Biochemist: The target is a type I restriction enzyme R protein N-terminal domain-containing protein from a candidate division WOR-3 bacterium.

Target sequence: MAERPYNELIIHDQLIISLKQTIYRYPNEKYPYLKTYTNHPEKEKGIITQNDEFCYPDLIVIDLRNEKVIMVAEVETITTLNEEEAKEWKIFSSLSQHFALFYPKGYEFRIRELCRNIKIDSFLEYSEVEGKFKLEKKRIIF

Starting nanobody: QVQLQESGGGLVQAGGSLRLSCAASGSTSGLNYMGWYRQAPGKQREFVAISAGRIILIAGSVKGRFTISRDNAKNTVYLQMNSLEPEDTAVYYCNVDVNFKEYWGQGTQVTVSA

Structural biologist: All structures and binding outcomes here are computed predictions, with no measurement behind them.

Biochemist: Numbering each chain sequentially, what does p.Arg54Phe in the binder's CDR2 do?

Structural biologist: It is predicted to be harmful, so the parent sequence stays. Arg54 only grazes target Glu67, and the variant cannot be placed reliably. Losing a positive charge near that carboxylate may matter.

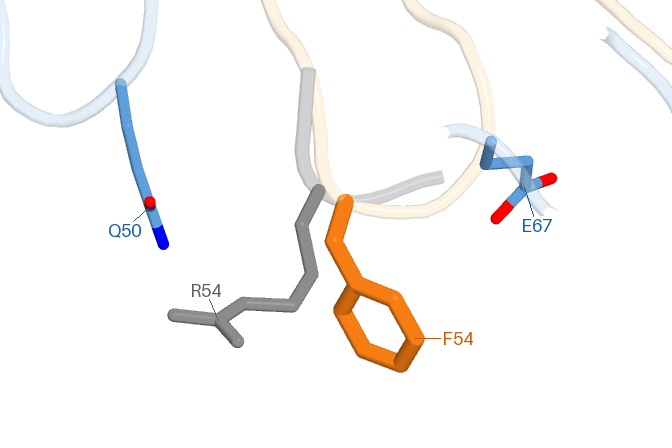
Binder p.Arg54Phe on the earlier pose near target Gln50 and Glu67, with the old side chain gray, the new one orange and target residues blue. Here and below, any dashes link polar atoms that lie close in one sampled model; the discussion ignores those that don't recur across predictions.

Biochemist: And p.Asn32Ser, in CDR1?

Structural biologist: Predicted affinity increases, and the mutation is kept. Asn32 rests against target Leu64, whereas serine only brushes Leu64 and Glu67. Binder Ala52 now packs against Glu67, so the benefit may be indirect.

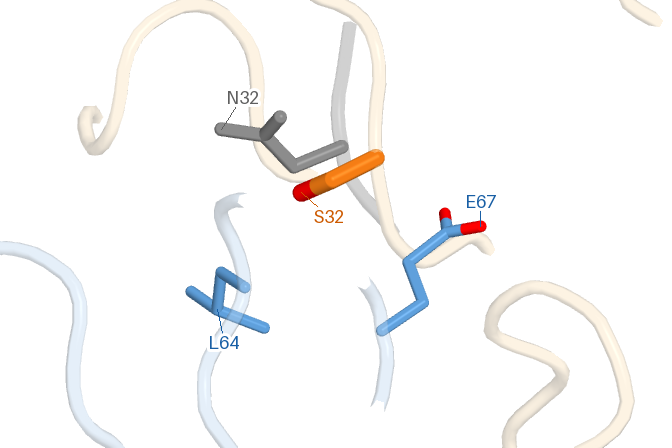
Binder p.Asn32Ser beside target Leu64 and Glu67.

Biochemist: What about p.Ile55Val + p.Phe100Gly, in CDR2 and CDR3?

Structural biologist: Predicted affinity is far lower, and both are dropped. Ile55 lies against target Ile62, Glu67, Lys68 and Val69, while Phe100 covers target Pro32, Tyr33, Leu64 and Arg65. Trimming both leaves no dependable pose, probably through lost nonpolar surface, though their effects cannot be separated.

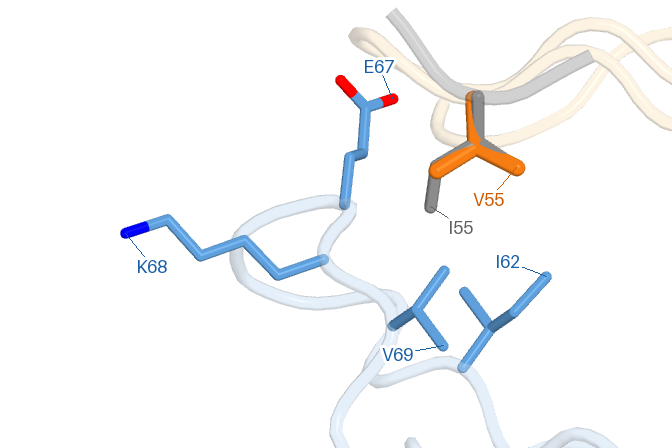
Binder p.Ile55Val on the earlier pose, with target Ile62, Glu67, Lys68 and Val69.

Biochemist: How does p.Ile58Leu in CDR2 fare?

Structural biologist: It is superior by the score and joins the parent sequence. Both isomers form a backbone hydrogen bond with target Gly46 and pack against Phe54, while binder Leu57 loses contact with target Ile62. These contacts don't explain the gain.

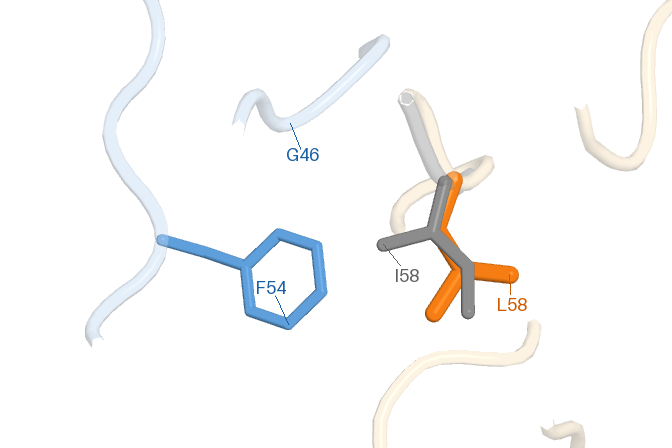
Binder p.Ile58Leu beside target Gly46 and Phe54.

Biochemist: The next step is p.Ser32Lys + p.Tyr33Leu, in CDR1. What happens?

Structural biologist: The pair is predicted to be beneficial and is carried forward. Lysine's long chain lies along target Leu64 and Glu67, which serine hardly reaches, and hydrogen-bonds to the Arg65 backbone. Leu33 keeps the tyrosine's contact with target Leu64 but gives up Lys35.

Binder Asp97 gains a salt bridge to that lysine and contact with Leu64, and binder Ile50 meets target Tyr37. Meanwhile, target Glu67 loses its packing with binder Ala52 and its hydrogen bond with Gly53. Neither mutation can be credited alone.

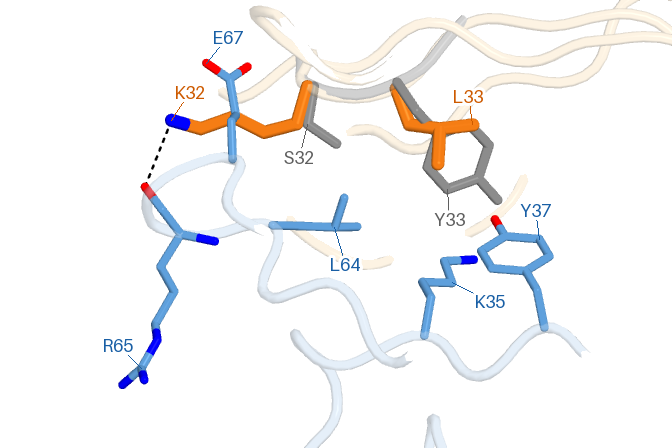
Binder p.Ser32Lys + p.Tyr33Leu with target Lys35, Tyr37, Leu64, Arg65 and Glu67.

Biochemist: What does p.Leu57Gly do in CDR2?

Structural biologist: Predicted affinity decreases sharply, so leucine stays. It sits against target Tyr37 and Ile47, and with glycine no convincing complex emerges. Removing the side chain probably uncovers that hydrophobic patch and loosens the backbone.

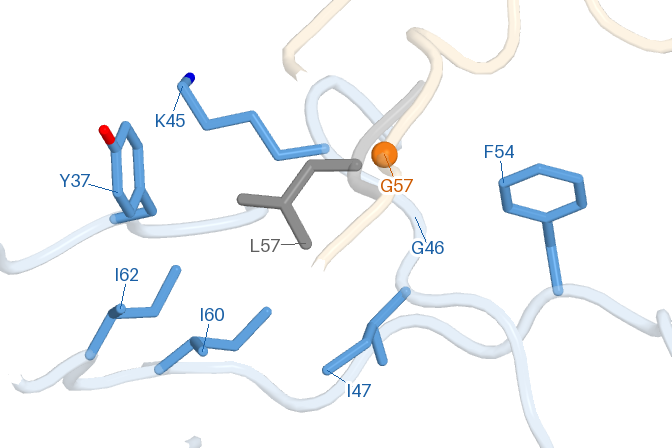
Binder p.Leu57Gly on the earlier pose, with target residues including Tyr37, Ile47 and Ile62.

Biochemist: And p.Leu33Tyr + p.Ile56Leu, across CDR1 and CDR2?

Structural biologist: That variant is far inferior by the score and is set aside. Leu56 keeps isoleucine's backbone hydrogen bond and packing with target Ile48. Binder Tyr33 still touches target Leu64 and adds packing and a hydrogen bond to Lys35, whose salt bridge switches from binder Asp97 to Glu102. Binder Lys32 loses its hold on target Arg65 and Glu67. Tyrosine may disturb this polar network, but Leu56 could contribute too.

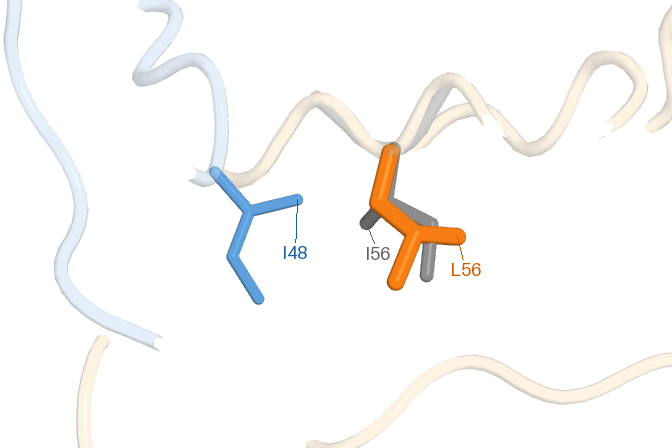
Binder p.Ile56Leu beside target Ile48.

Biochemist: What comes of p.Phe100Tyr in CDR3?

Structural biologist: It is predicted to be neutral, and the parent sequence keeps phenylalanine. Either ring lies against target Pro32, Tyr33, Leu64 and Arg65, so the hydroxyl seems to be tolerated without adding anything.

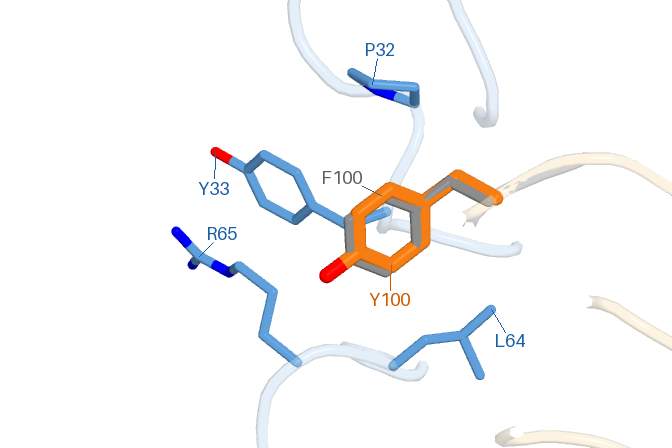
Binder p.Phe100Tyr with target Pro32, Tyr33, Leu64 and Arg65.

Biochemist: How about p.Lys32Asp in CDR1?

Structural biologist: It is predicted to be strongly deleterious, so lysine remains. In place of lysine's contacts with target Leu64, Arg65 and Glu67, there is no trustworthy pose. Aspartate is shorter and negatively charged, so Glu67 plausibly repels it.

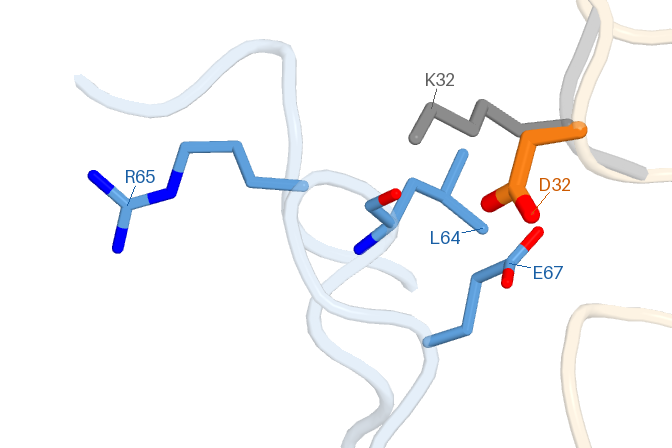
Binder p.Lys32Asp on the earlier pose, with target Leu64, Arg65 and Glu67.

Biochemist: What follows from p.Gly53Thr + p.Leu57Ile in CDR2?

Structural biologist: Predicted affinity is much lower, and neither is kept. Gly53 skims target Glu67 and Leu57 contacts Tyr37 and Ile47, but the variant's placement is uncertain. Both new residues branch close to the backbone, which might strain the loop or spoil packing. Either could be responsible.

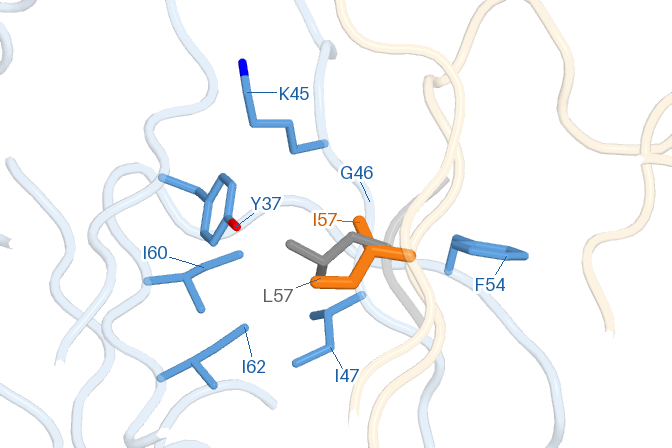
Binder p.Leu57Ile on the earlier pose, with target residues including Tyr37, Ile47 and Ile62.

Biochemist: And p.Ile56Glu + p.Leu58Asn, also in CDR2?

Structural biologist: Together they are predicted to be very harmful and are discarded. In the parent sequence, these positions pair backbone to backbone with target Ile48 and Gly46 and pack against Ile48 and Phe54. The variant docks differently: Glu56 contacts target Lys132, forms a salt bridge with Lys134 and makes backbone bonds to Phe133 and Leu135, while Asn58 pairs with Leu135 and Lys137. Polar side chains presumably suit the original hydrophobic site poorly.

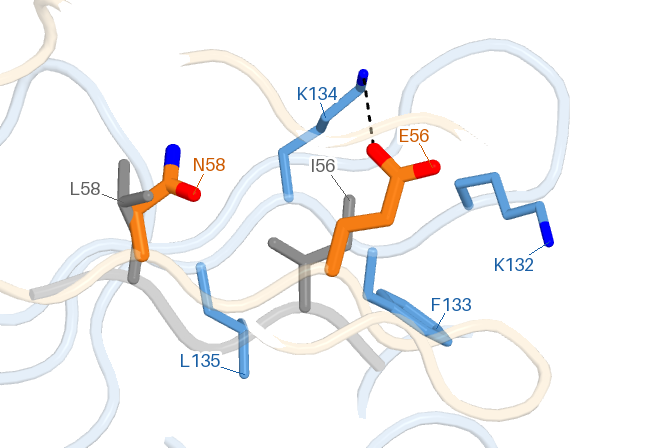
Binder p.Ile56Glu + p.Leu58Asn with target Lys132, Phe133, Lys134 and Leu135, the old binder overlaid on the new pose.

Biochemist: What does p.Leu58Ser do alone?

Structural biologist: Predicted affinity decreases greatly, so leucine stays. The binder shifts, and position 58 trades target Gly46 and Phe54 for a backbone bond to Leu135. Serine has the same backbone atoms, which suggests that side-chain packing helps hold the original pairing in place.

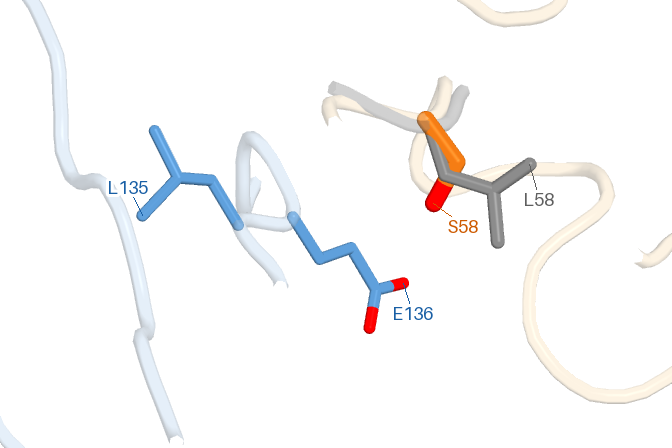
Binder p.Leu58Ser with target Leu135 and Glu136, the old binder overlaid on the new pose.

Biochemist: How does the step to p.Ala52Val in CDR2 turn out?

Structural biologist: It is predicted to be helpful and enters the parent sequence. Alanine scarcely reaches target Leu64 and Glu67, whereas valine packs against both, probably filling spare room. Binder Lys32 gains a salt bridge with Glu67 and Leu33 meets target Lys35, although binder Ile55 loses contact with Glu67.

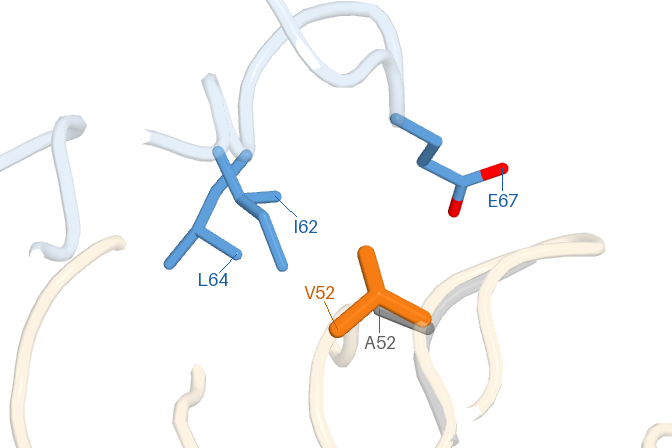
Binder p.Ala52Val with target Ile62, Leu64 and Glu67.

Biochemist: What about p.Leu58Tyr?

Structural biologist: It is inferior by the score and is not adopted. Tyrosine preserves the backbone bond to target Gly46 and the packing against Phe54, and binder Lys63 gains a hydrogen bond to target Tyr56. The contacts leave the decline unexplained.

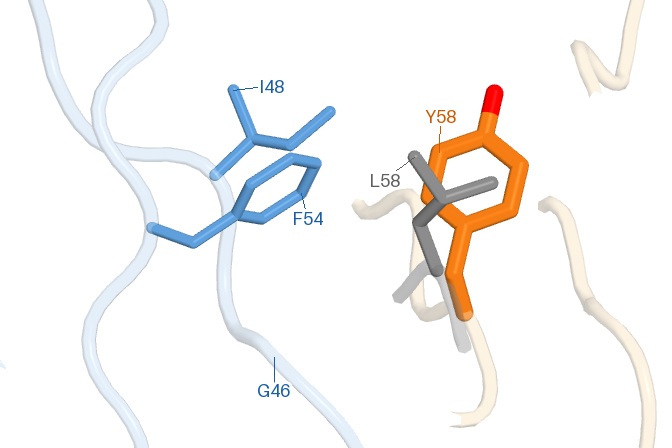
Binder p.Leu58Tyr with target Gly46, Ile48 and Phe54.

Biochemist: And p.Ile55Pro in CDR2?

Structural biologist: Predicted affinity is far lower, so isoleucine is retained. Proline keeps target Val69 and picks up Glu67, but loses Ile62 and Lys68. Packing also disappears between binder Ile56 and target Ile48, and between binder Leu33 and target Lys35. Proline's compact, rigid ring may both reach less far and distort the adjoining strand.

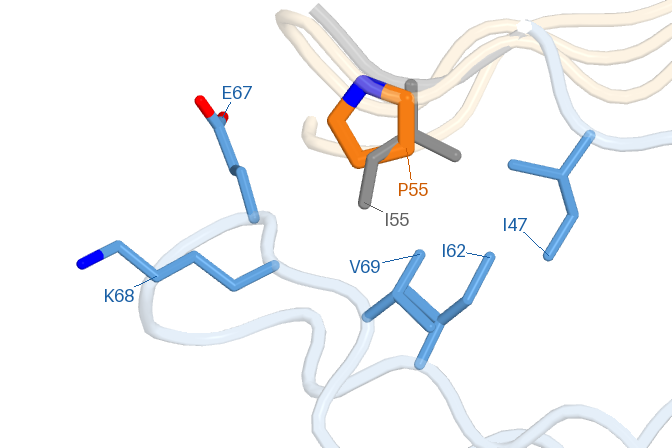
Binder p.Ile55Pro with target Ile47, Ile62, Glu67, Lys68 and Val69.

Biochemist: Which design is best overall?

Structural biologist: The one carrying p.Asn32Lys + p.Tyr33Leu + p.Ala52Val + p.Ile58Leu relative to the start. Its predicted affinity is far higher, and its interface is modelled with confidence.

Final sequence: QVQLQESGGGLVQAGGSLRLSCAASGSTSGLKLMGWYRQAPGKQREFVAISVGRIILLAGSVKGRFTISRDNAKNTVYLQMNSLEPEDTAVYYCNVDVNFKEYWGQGTQVTVSA

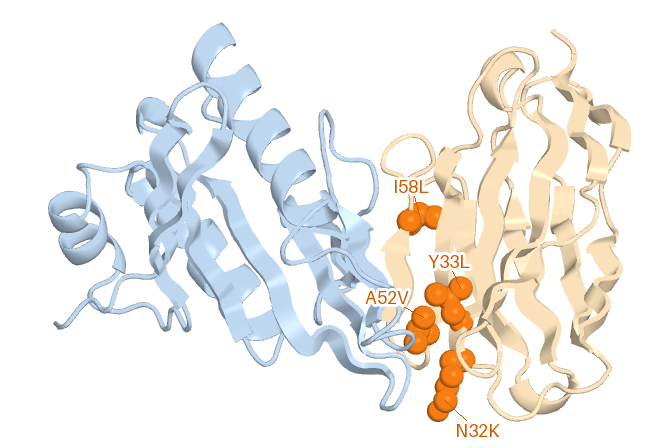
The final complex, with the target pale blue, the binder pale orange and side chains that differ from the start as orange spheres.

Biochemist: So what does this target want from a binder?

Structural biologist: The predictions favor a hydrophobic CDR2 whose backbone pairs with target Gly46 and Ile48. Binder Ile55 covers target Ile62 and Val69, Ile56 meets Ile48, and Leu57 rests on Tyr37 and Ile47. At binder position 58, against target Phe54, leucine does best of the residues tried.

Around target Leu64, they favor binder Val52, an aromatic ring at 100, and Lys32 together with Leu33. Salt bridges flank this patch, from binder Lys32 to target Glu67 and from binder Asp97 to target Lys35.

They disfavor aspartate at binder position 32, phenylalanine at 54, proline at 55, glycine at 57, and a small polar residue or tyrosine at 58.